Researcher: The target is the lipid/polyisoprenoid-binding YceI-like domain-containing protein from Tsukamurella.

Target sequence: MTETRTIDQSSAVLEVHTGVAGRSARLGHRLVLAPGTWRADIGVDGDQPVSIAVTVDARSLEVVSGEGGLTPLSAPERTVATANAQRSLKTKTNPAIEYRSTSVAASENGFRVQGELTICGAVRSCDFALVYEEAEPAPVLATAVPVRQSDFGIKPFSLMMGTLQVADEVTVIARATV

Starting minibinder sequence: GVKLEDYISEEDLEENKKEYVEGGAKQFVKDVKELIKTASPDAVEFALLMLDALEEAYIKEYGGSYVLSQ

Folding the sequences together gives this model.
Amino acid sequence: MTETRTIDQSSAVLEVHTGVAGRSARLGHRLVLAPGTWRADIGVDGDQPVSIAVTVDARSLEVVSGEGGLTPLSAPERTVATANAQRSLKTKTNPAIEYRSTSVAASENGFRVQGELTICGAVRSCDFALVYEEAEPAPVLATAVPVRQSDFGIKPFSLMMGTLQVADEVTVIARATV
Amino acid sequence: GVKLEDYISEEDLEENKKEYVEGGAKQFVKDVKELIKTASPDAVEFALLMLDALEEAYIKEYGGSYVLSQ
């Protein structure tokens, strides 16, 4: 019998970590963004996950922190970075980011997931591993998934003729307690 | 203070000058104006030093009116 388990922003971590690029990349901040509203529906058959469907409200994405740069990332800078991210993702016309698995297979230390990621209306295959990690009070399943903005037709943010850029590849970090 | 050479190579600076002269000036100035509103003093100092270097290249190339002076 297949049951559905739901997790969301109240019980799990979902973040996007950006890198820096450009001719003066050392001036840039590596950002962490998090959606304020998202949900994952996990189909489970006899304690085995068999499907994963994730929906993220892209309009809820915000910059929550940053590292690097000449000085610590300020609150006004976080607000501007959030607005820039929303514009780059065209969230007014593409309010949802979605993932739907096509397979979930057990692996030695977790699961291997295959599926499709939809951002800005573009659909691309996205495969990743979920790995068990020791944690208190219980183990977590964790992943770090590289995603290229250009694969979805997104032009990475660029400032001052490319002097400061967000790197094309971002890393999606997810962690949930088992 | 901030020094350009600490954050951009001479080769990349020359590429910035070329792009600025060849059509990038308007967008660059717009970006600096926005950055001044929210960025740290050191980031603003870097941007203004870069703008000075790019404007010098622009004036050398065209030798004309100068509306982007300090």
């Amino acid at each position: 019998m297949t049951e559905t388990r739901t997790i969301d922003q109240s019980s799990a971590v979902l973040e996007v970590h950006t890198g820096v690029a450009g001719r003066s990349a050392r001036l840039g901040h590596r950002l962490v963004l998090a959606p304020g509203t998202w949900r994952a529906d996990i189909g489970v058959d006899g304690d085995q996950p068999v499907s994963i469907a994730v929906t993220v409200d892209a309009r809820s994405l915000e910059v929550v922190s940053g590292e690097g740069g000449l000085t610590p990332l300020s609150a006004p800078e976080r607000t501007v970075a959030t607005a820039n991210a929303q514009r780059s993702l065209k969230t007014k016309t593409n309010p949802a980011i979605e993932y739907r698995s096509t397979s979930v297979a057990a692996s030695e230390n977790g699961f291997r997931v295959q599926g499709e990621l939809t951002i800005c209306g573009a659909v691309r295959s996205c495969d990743f591993a979920l790995v068990y990690e020791e944690a208190e009070p219980a183990p977590v399943l964790a992943t770090a998934v590289p995603v290229r903005q250009s694969d979805f037709g997104i032009k990475p943010f660029s400032l001052m003729m490319g002097t400061l850029q967000v790197a094309d590849e971002v890393t999606v970090i997810a962690r949930a307690t088992v | 203070g901030v020094k350009l050479e600490d954050y951009i190579s001479e080769e990349d600076l020359e590429e910035n000058k070329k792009e600025y002269v060849e059509g990038g000036a308007k967008q660059f100035v717009k970006d600096v104006k926005e950055l001044i509103k929210t960025a740290s003093p050191d980031a603003v100092e870097f941007a203004l030093l870069m703008l000075d270097a790019l404007e010098e290249a622009y004036i050398k190339e065209y030798g004309g009116s100068y509306v982007l002076s300090q």

Modeller: The structures and binding effects here are model predictions, so experiments might show something different.

Researcher: The first replacement is Asp42 to Pro, in the binder's third helix, where the aspartate rests against target Leu70. What happens?

Modeller: The variant is predicted to bind much more tightly than the starting design and becomes the baseline. Proline keeps the contact with target Leu70 and adds Thr71. Its uncharged ring probably suits that leucine better than a carboxylate does, and its rigidity may steady the beginning of the helix.

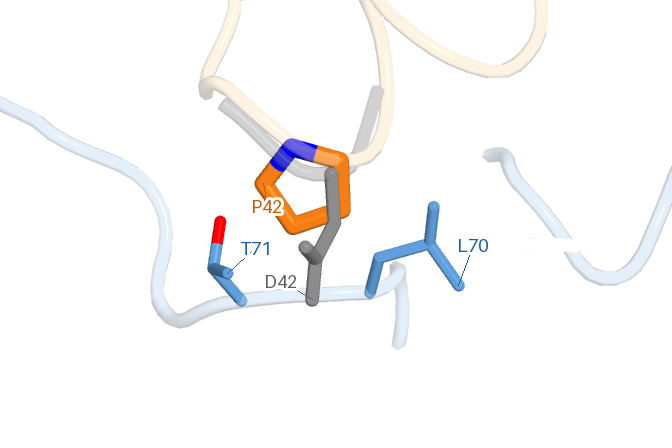
Binder Asp42 to Pro, with the old side chain in gray, the new one in orange, and target Leu70 and Thr71 in blue. These views use one predicted model apiece and draw its polar contacts as dashes; the text goes by what most predictions agree on, which may be fewer bonds.

Researcher: In the adjoining binder loop, Ser40 touches target Thr71 and hydrogen-bonds to it. What about Ser40 to Gln?

Modeller: This one is predicted to bind more tightly, so Gln40 joins Pro42 in the baseline. Glutamine still lies against target Thr71, but the hydrogen bond disappears, as does a contact between binder Leu35 and target Met160. The contacts don't explain the gain.

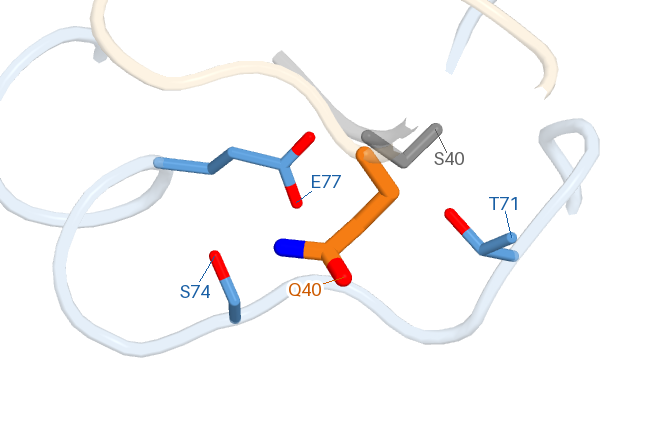
Binder Ser40 to Gln, with target Thr71, Ser74 and Glu77.

Researcher: Its loop neighbor Ala39 only grazes target Glu77. How does Ala39 to Tyr fare?

Modeller: It is predicted to bind much more weakly, and alanine stays. Tyrosine settles against target Glu77, binder Gln40 gains a hydrogen bond to target Ser74, and target Met160 trades binder Val32 for Leu35. The loop may accommodate the bulky ring only by disturbing the fit elsewhere.

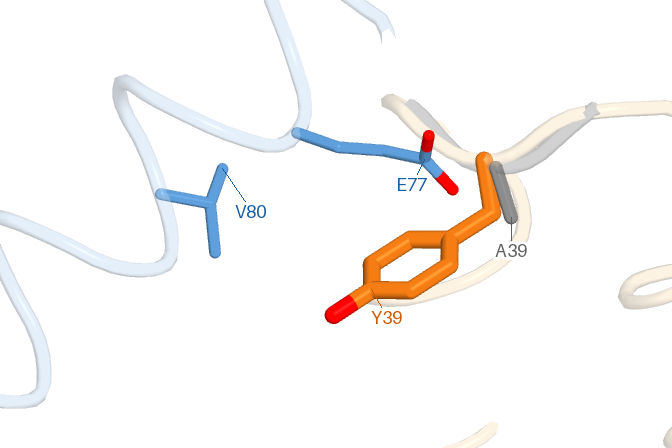
Binder Ala39 to Tyr, beside target Glu77 and Val80.

Researcher: In the binder's third helix, Ala43 hardly reaches target Leu70. What does Ala43 to Leu do?

Modeller: With leucine, the design is predicted to bind more tightly, and Leu43 is carried forward. It meets target Leu27, while binder Glu15 and Leu35 gain contacts with target Arg23 and Met160, respectively. The longer nonpolar side chain likely fills hydrophobic space that alanine leaves open.

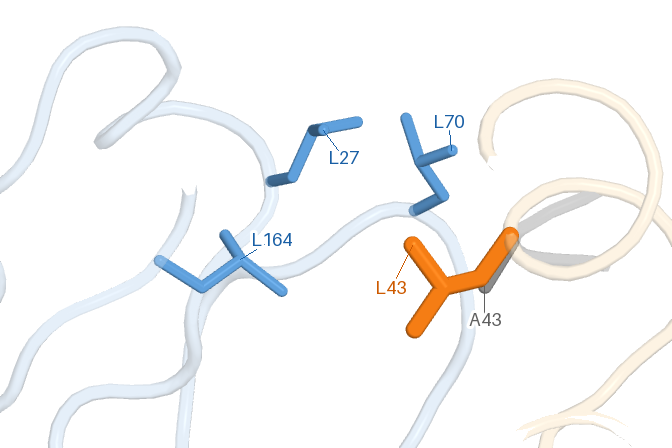
Binder Ala43 to Leu, with target Leu27, Leu70 and Leu164.

Researcher: On that baseline, take Ala39 to Arg, at the binder loop position that just brushes target Glu77.

Modeller: The variant is predicted to bind more weakly and is set aside. Arginine lies against target Glu77 and forms a salt bridge with it, and binder Gln40 hydrogen-bonds to target Ser74. Since tyrosine and arginine both add contacts yet lose ground, this position seems to prefer a small residue.

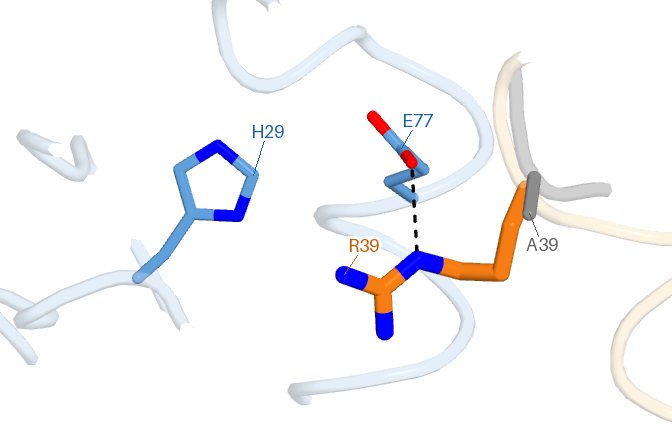
Binder Ala39 to Arg, with target His29 and Glu77.

Researcher: Lys60, farther along the binder's third helix, has no lasting contact with the target. What comes of Lys60 to Glu?

Modeller: Predicted binding is about the same, so the baseline keeps lysine. Glutamate makes no lasting contact either, and the position is probably too far from the interface for a charge reversal to matter.

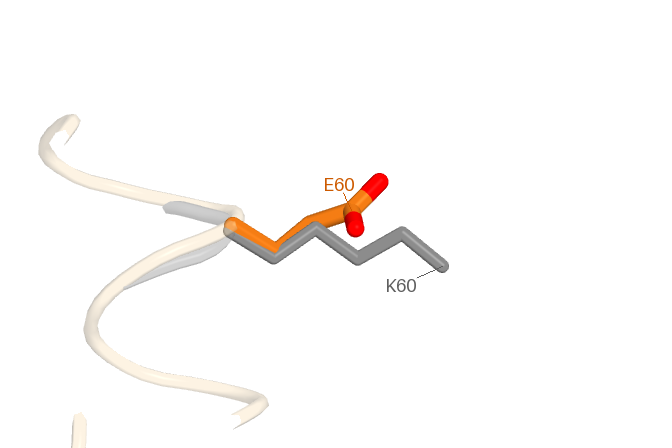
Binder Lys60 to Glu, with no target residue near enough to be drawn.

Researcher: Asn16, in the binder's first helix, hydrogen-bonds to target Arg23 and Thr163 and touches Met161. How about Asn16 to Ile?

Modeller: It is predicted to bind about as tightly as the baseline, which stands. Isoleucine contacts target Arg23 and Met161 without those hydrogen bonds. Binder Glu15 switches to a salt bridge with that arginine, while binder Ile8 loses touch with it and binder Phe46 leaves target Ser24. The gains may offset the losses, or the hydrogen bonds may contribute little.

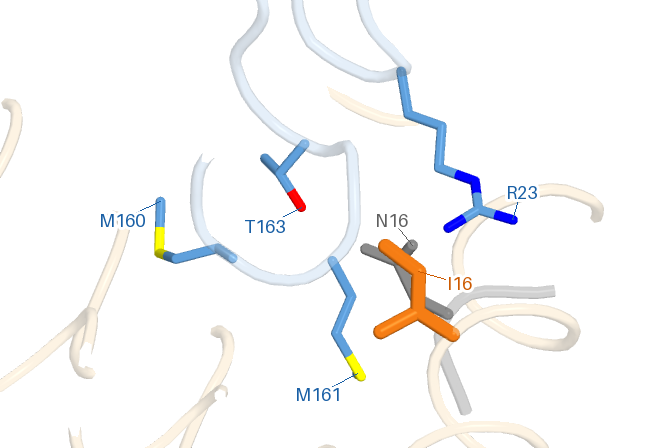
Binder Asn16 to Ile, with target Arg23, Met160, Met161 and Thr163.

Researcher: In the binder's second helix, Gly24 makes only glancing contact with target Met161. What follows from Gly24 to Leu?

Modeller: That variant is predicted to bind far more weakly, so glycine remains. No reliable bound arrangement emerges, leaving no new contacts to interpret. One possibility is that leucine crowds the target loop around Met161; another is that the binder's backbone needs glycine here.

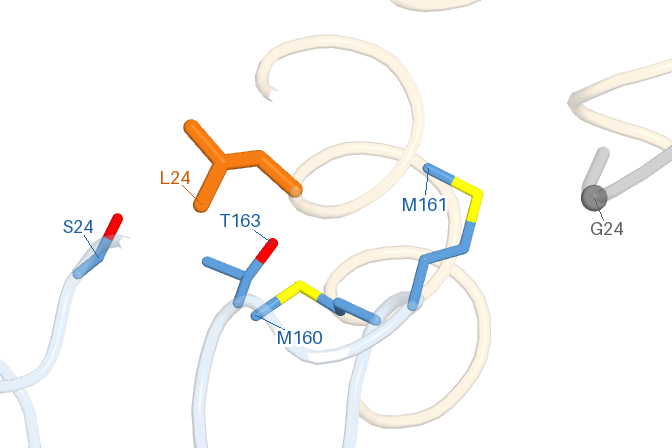
Binder Gly24 to Leu, laid onto the earlier design's pose, with target Ser24, Met160, Met161 and Thr163.

Researcher: Glu15, in the binder's first helix, lies against target Arg23. And with Glu15 to Ile?

Modeller: There is little change in predicted binding, and the replacement isn't kept. Isoleucine rests against the same arginine, which suggests that this contact doesn't depend on a negative charge.

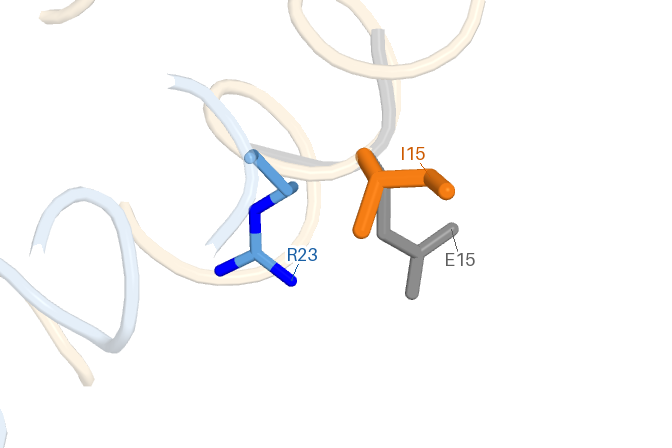
Binder Glu15 to Ile, beside target Arg23.

Researcher: Phe46, in the binder's third helix, touches target Ser24, Leu27 and Thr163 in the baseline. How does Phe46 to Leu compare?

Modeller: The leucine variant is predicted to bind more weakly, so phenylalanine stays. Of those target partners, only Leu27 remains, and binder Ile8 and Glu15 lose contact with target Arg23. Binder Gln40 gains hydrogen bonds to target Thr71, Glu77 and the Pro72 backbone, but these apparently cannot make up for the reach of the aromatic ring.

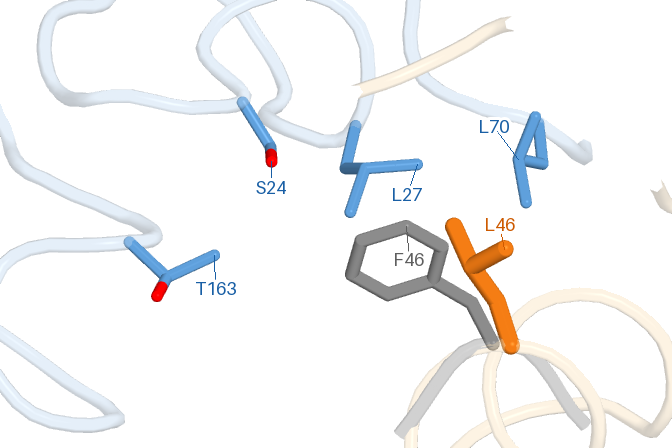
Binder Phe46 to Leu, with target Ser24, Leu27, Leu70 and Thr163.

Researcher: Back in the binder loop, Gln40 leans on target Thr71. What is the effect of Gln40 to Lys?

Modeller: The two are predicted to bind about equally well, and the baseline retains glutamine. Lysine also touches target Thr71, though binder Leu35 loses target Met160. Either long polar side chain seems able to supply the threonine contact.

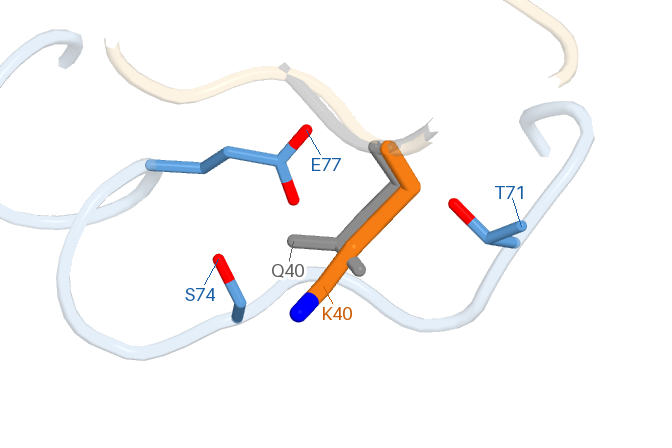
Binder Gln40 to Lys, with target Thr71, Ser74 and Glu77.

Researcher: Consider Asn16 to His in the binder's first helix, where asparagine touches target Met161 and hydrogen-bonds to Arg23 and Thr163.

Modeller: Predicted binding is essentially unchanged, so asparagine stays. Histidine preserves those interactions, packs against target Arg23 and adds a hydrogen bond to the target's Met160 backbone. Binder Asp12 also forms a salt bridge with the arginine. The extra polar contacts may do little more than repay the cost of displacing water.

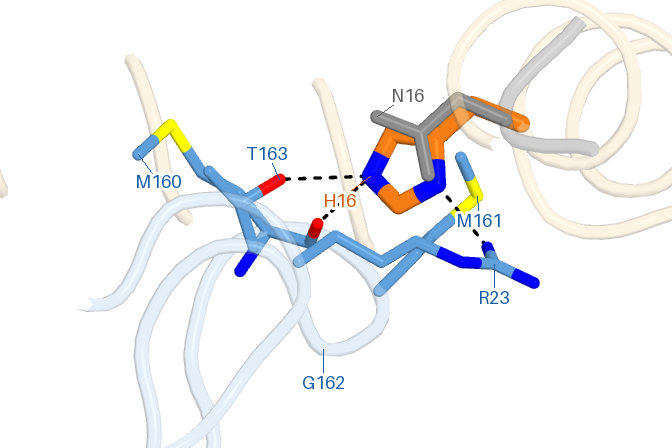
Binder Asn16 to His, with target Arg23, Met160, Met161, Gly162 and Thr163.

Researcher: And Asn16 to Val, starting from the same contacts with target Arg23, Met161 and Thr163?

Modeller: Again the variant is predicted to bind about as tightly, and the baseline holds. Valine touches only target Arg23, binder Glu15 shifts to a salt bridge with that residue, and binder Leu35 loses target Met160. Together with isoleucine and histidine, this suggests that the asparagine's hydrogen bonds are dispensable.

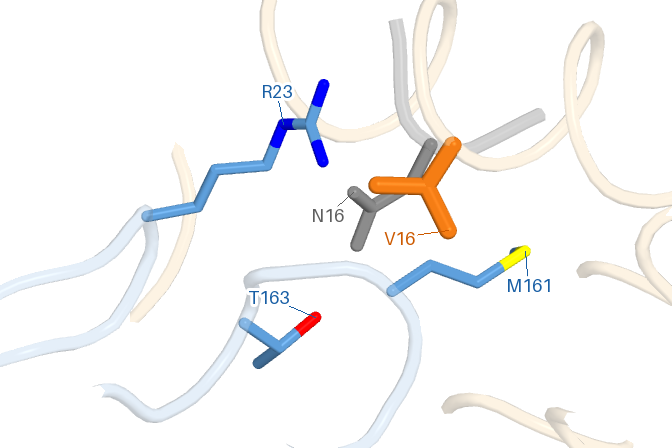
Binder Asn16 to Val, with target Arg23, Met161 and Thr163.

Researcher: Ile8, in the loop before the binder's first helix, also sits against target Arg23. What does Ile8 to Tyr give?

Modeller: A design that is predicted to bind much more weakly, so isoleucine is retained. The variant's placement on the target is too uncertain to assign contacts. The larger ring may not fit beside target Arg23, or it may unsettle the binder loop, whose backbone hydrogen-bonds to the target.

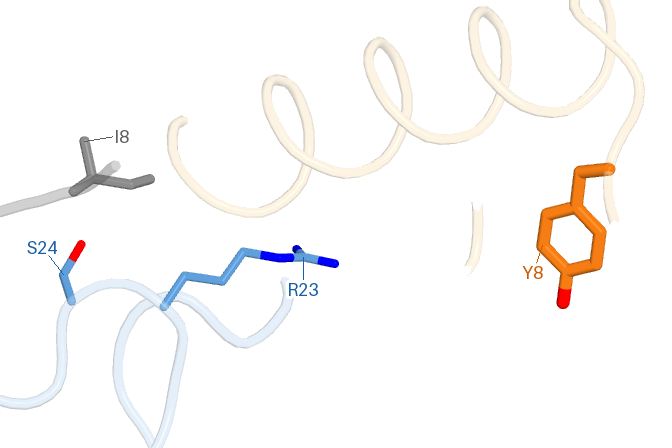
Binder Ile8 to Tyr, superimposed on the earlier design's pose, with target Arg23 and Ser24.

Researcher: Glu19, in the binder's first helix, forms a salt bridge with target Arg23 and touches Met161. What about Glu19 to Arg?

Modeller: Binding is predicted to stay about level, and glutamate remains. The new arginine touches both target residues, bringing its positive charge close to that of Arg23. Binder Ile8, Asn16 and Val32 lose their respective contacts with target Arg23, Met161 and Met160. The contacts don't explain this tolerance, though water may screen the charges.

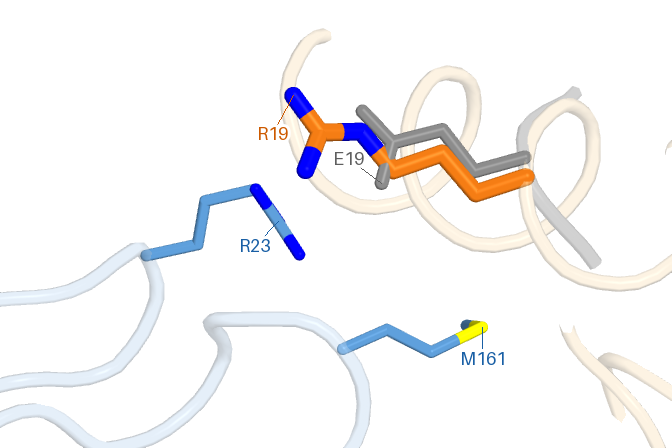
Binder Glu19 to Arg, with target Arg23 and Met161.

Researcher: Returning to the binder loop residue that rests on target Arg23, how does Ile8 to His do?

Modeller: It is predicted to bind far more weakly and is dropped. As with tyrosine, there is no dependable model of the complex. Both replacements are flat rings with polar groups, so the position plausibly needs a branched, nonpolar shape like isoleucine's.

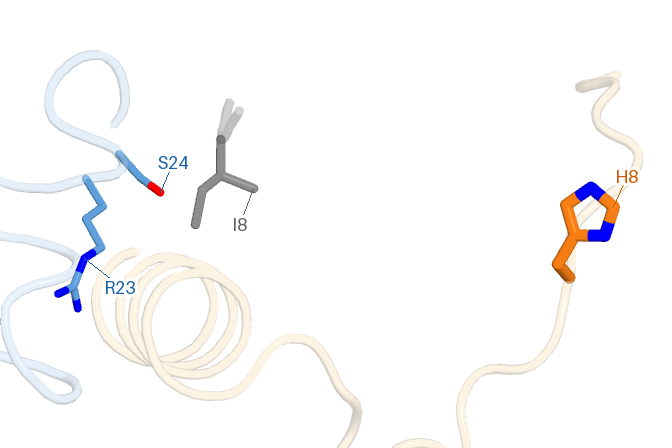
Binder Ile8 to His, laid onto the earlier design's pose, with target Arg23 and Ser24.

Researcher: What happens with Phe46 to Tyr, where the binder's third helix meets target Ser24, Leu27 and Thr163?

Modeller: Predicted binding is comparable, and the baseline is unchanged. Tyrosine keeps target Ser24 and Leu27 and hydrogen-bonds to the serine, but loses Thr163. The backbone of binder Gln40 gains a hydrogen bond to target Glu77. The retained ring probably does most of the work, with no net benefit from the hydroxyl.

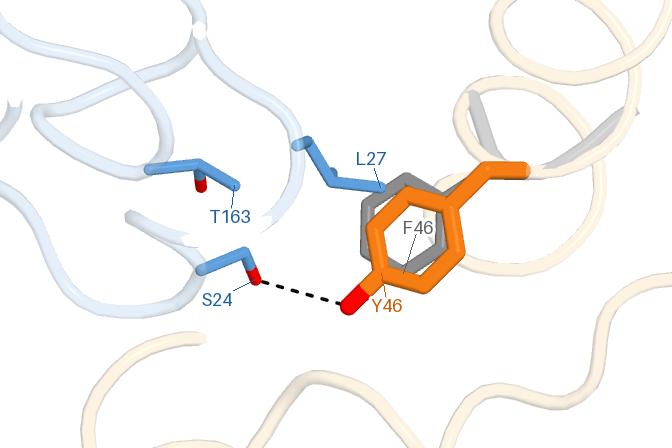
Binder Phe46 to Tyr, with target Ser24, Leu27 and Thr163.

Researcher: And Phe46 to Trp, replacing the same binder ring against target Ser24, Leu27 and Thr163?

Modeller: This variant is also predicted to bind about as tightly, so phenylalanine stays. Tryptophan keeps those partners, while binder Ile8 loses target Arg23. The site appears to have room for a larger aromatic group without rewarding it.

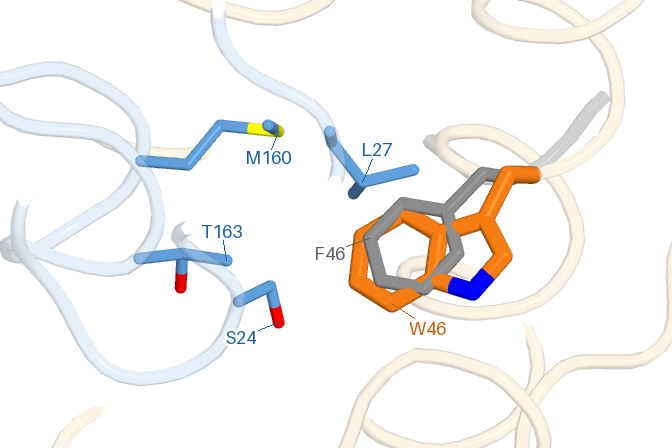
Binder Phe46 to Trp, with target Ser24, Leu27, Met160 and Thr163.

Researcher: Which design comes out best overall?

Modeller: The one combining Asp42 to Pro, Ser40 to Gln and Ala43 to Leu. It is predicted to bind much more tightly than the starting design, and its interface is modelled with confidence.

Final sequence: GVKLEDYISEEDLEENKKEYVEGGAKQFVKDVKELIKTAQPPLVEFALLMLDALEEAYIKEYGGSYVLSQ

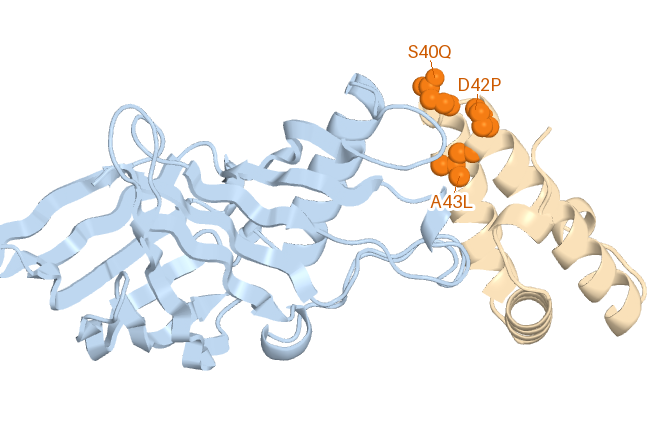
The whole final complex, with the target in pale blue, the binder in pale orange, and the side chains that differ from the start as orange spheres.

Researcher: So what does this target want from a binder?

Modeller: The predictions favor nonpolar cover for target Leu27 and Leu70, with proline at binder position 42, leucine at 43 and an aromatic ring at 46. At binder position 40, beside target Thr71, they favor glutamine over serine, and lysine does about as well as glutamine.

The modelled interface also rests on binder Tyr20, Phe28, Asp31, Val32 and Leu35 around target Met160 and Met161, and on backbone hydrogen bonds from binder Asp6 and Tyr7 to target Arg26 and Ser24. No variant tests those positions. Binder positions 15, 16 and 19, near target Arg23, tolerate each single replacement tried, even when a hydrogen bond or salt bridge is lost.

The predictions favor keeping binder Ile8, Gly24 and Ala39, and avoiding polar rings at 8, bulky residues at 24 and 39, and leucine at 46. Across these variants, a side chain's shape and fit appear to matter more than added polar contacts.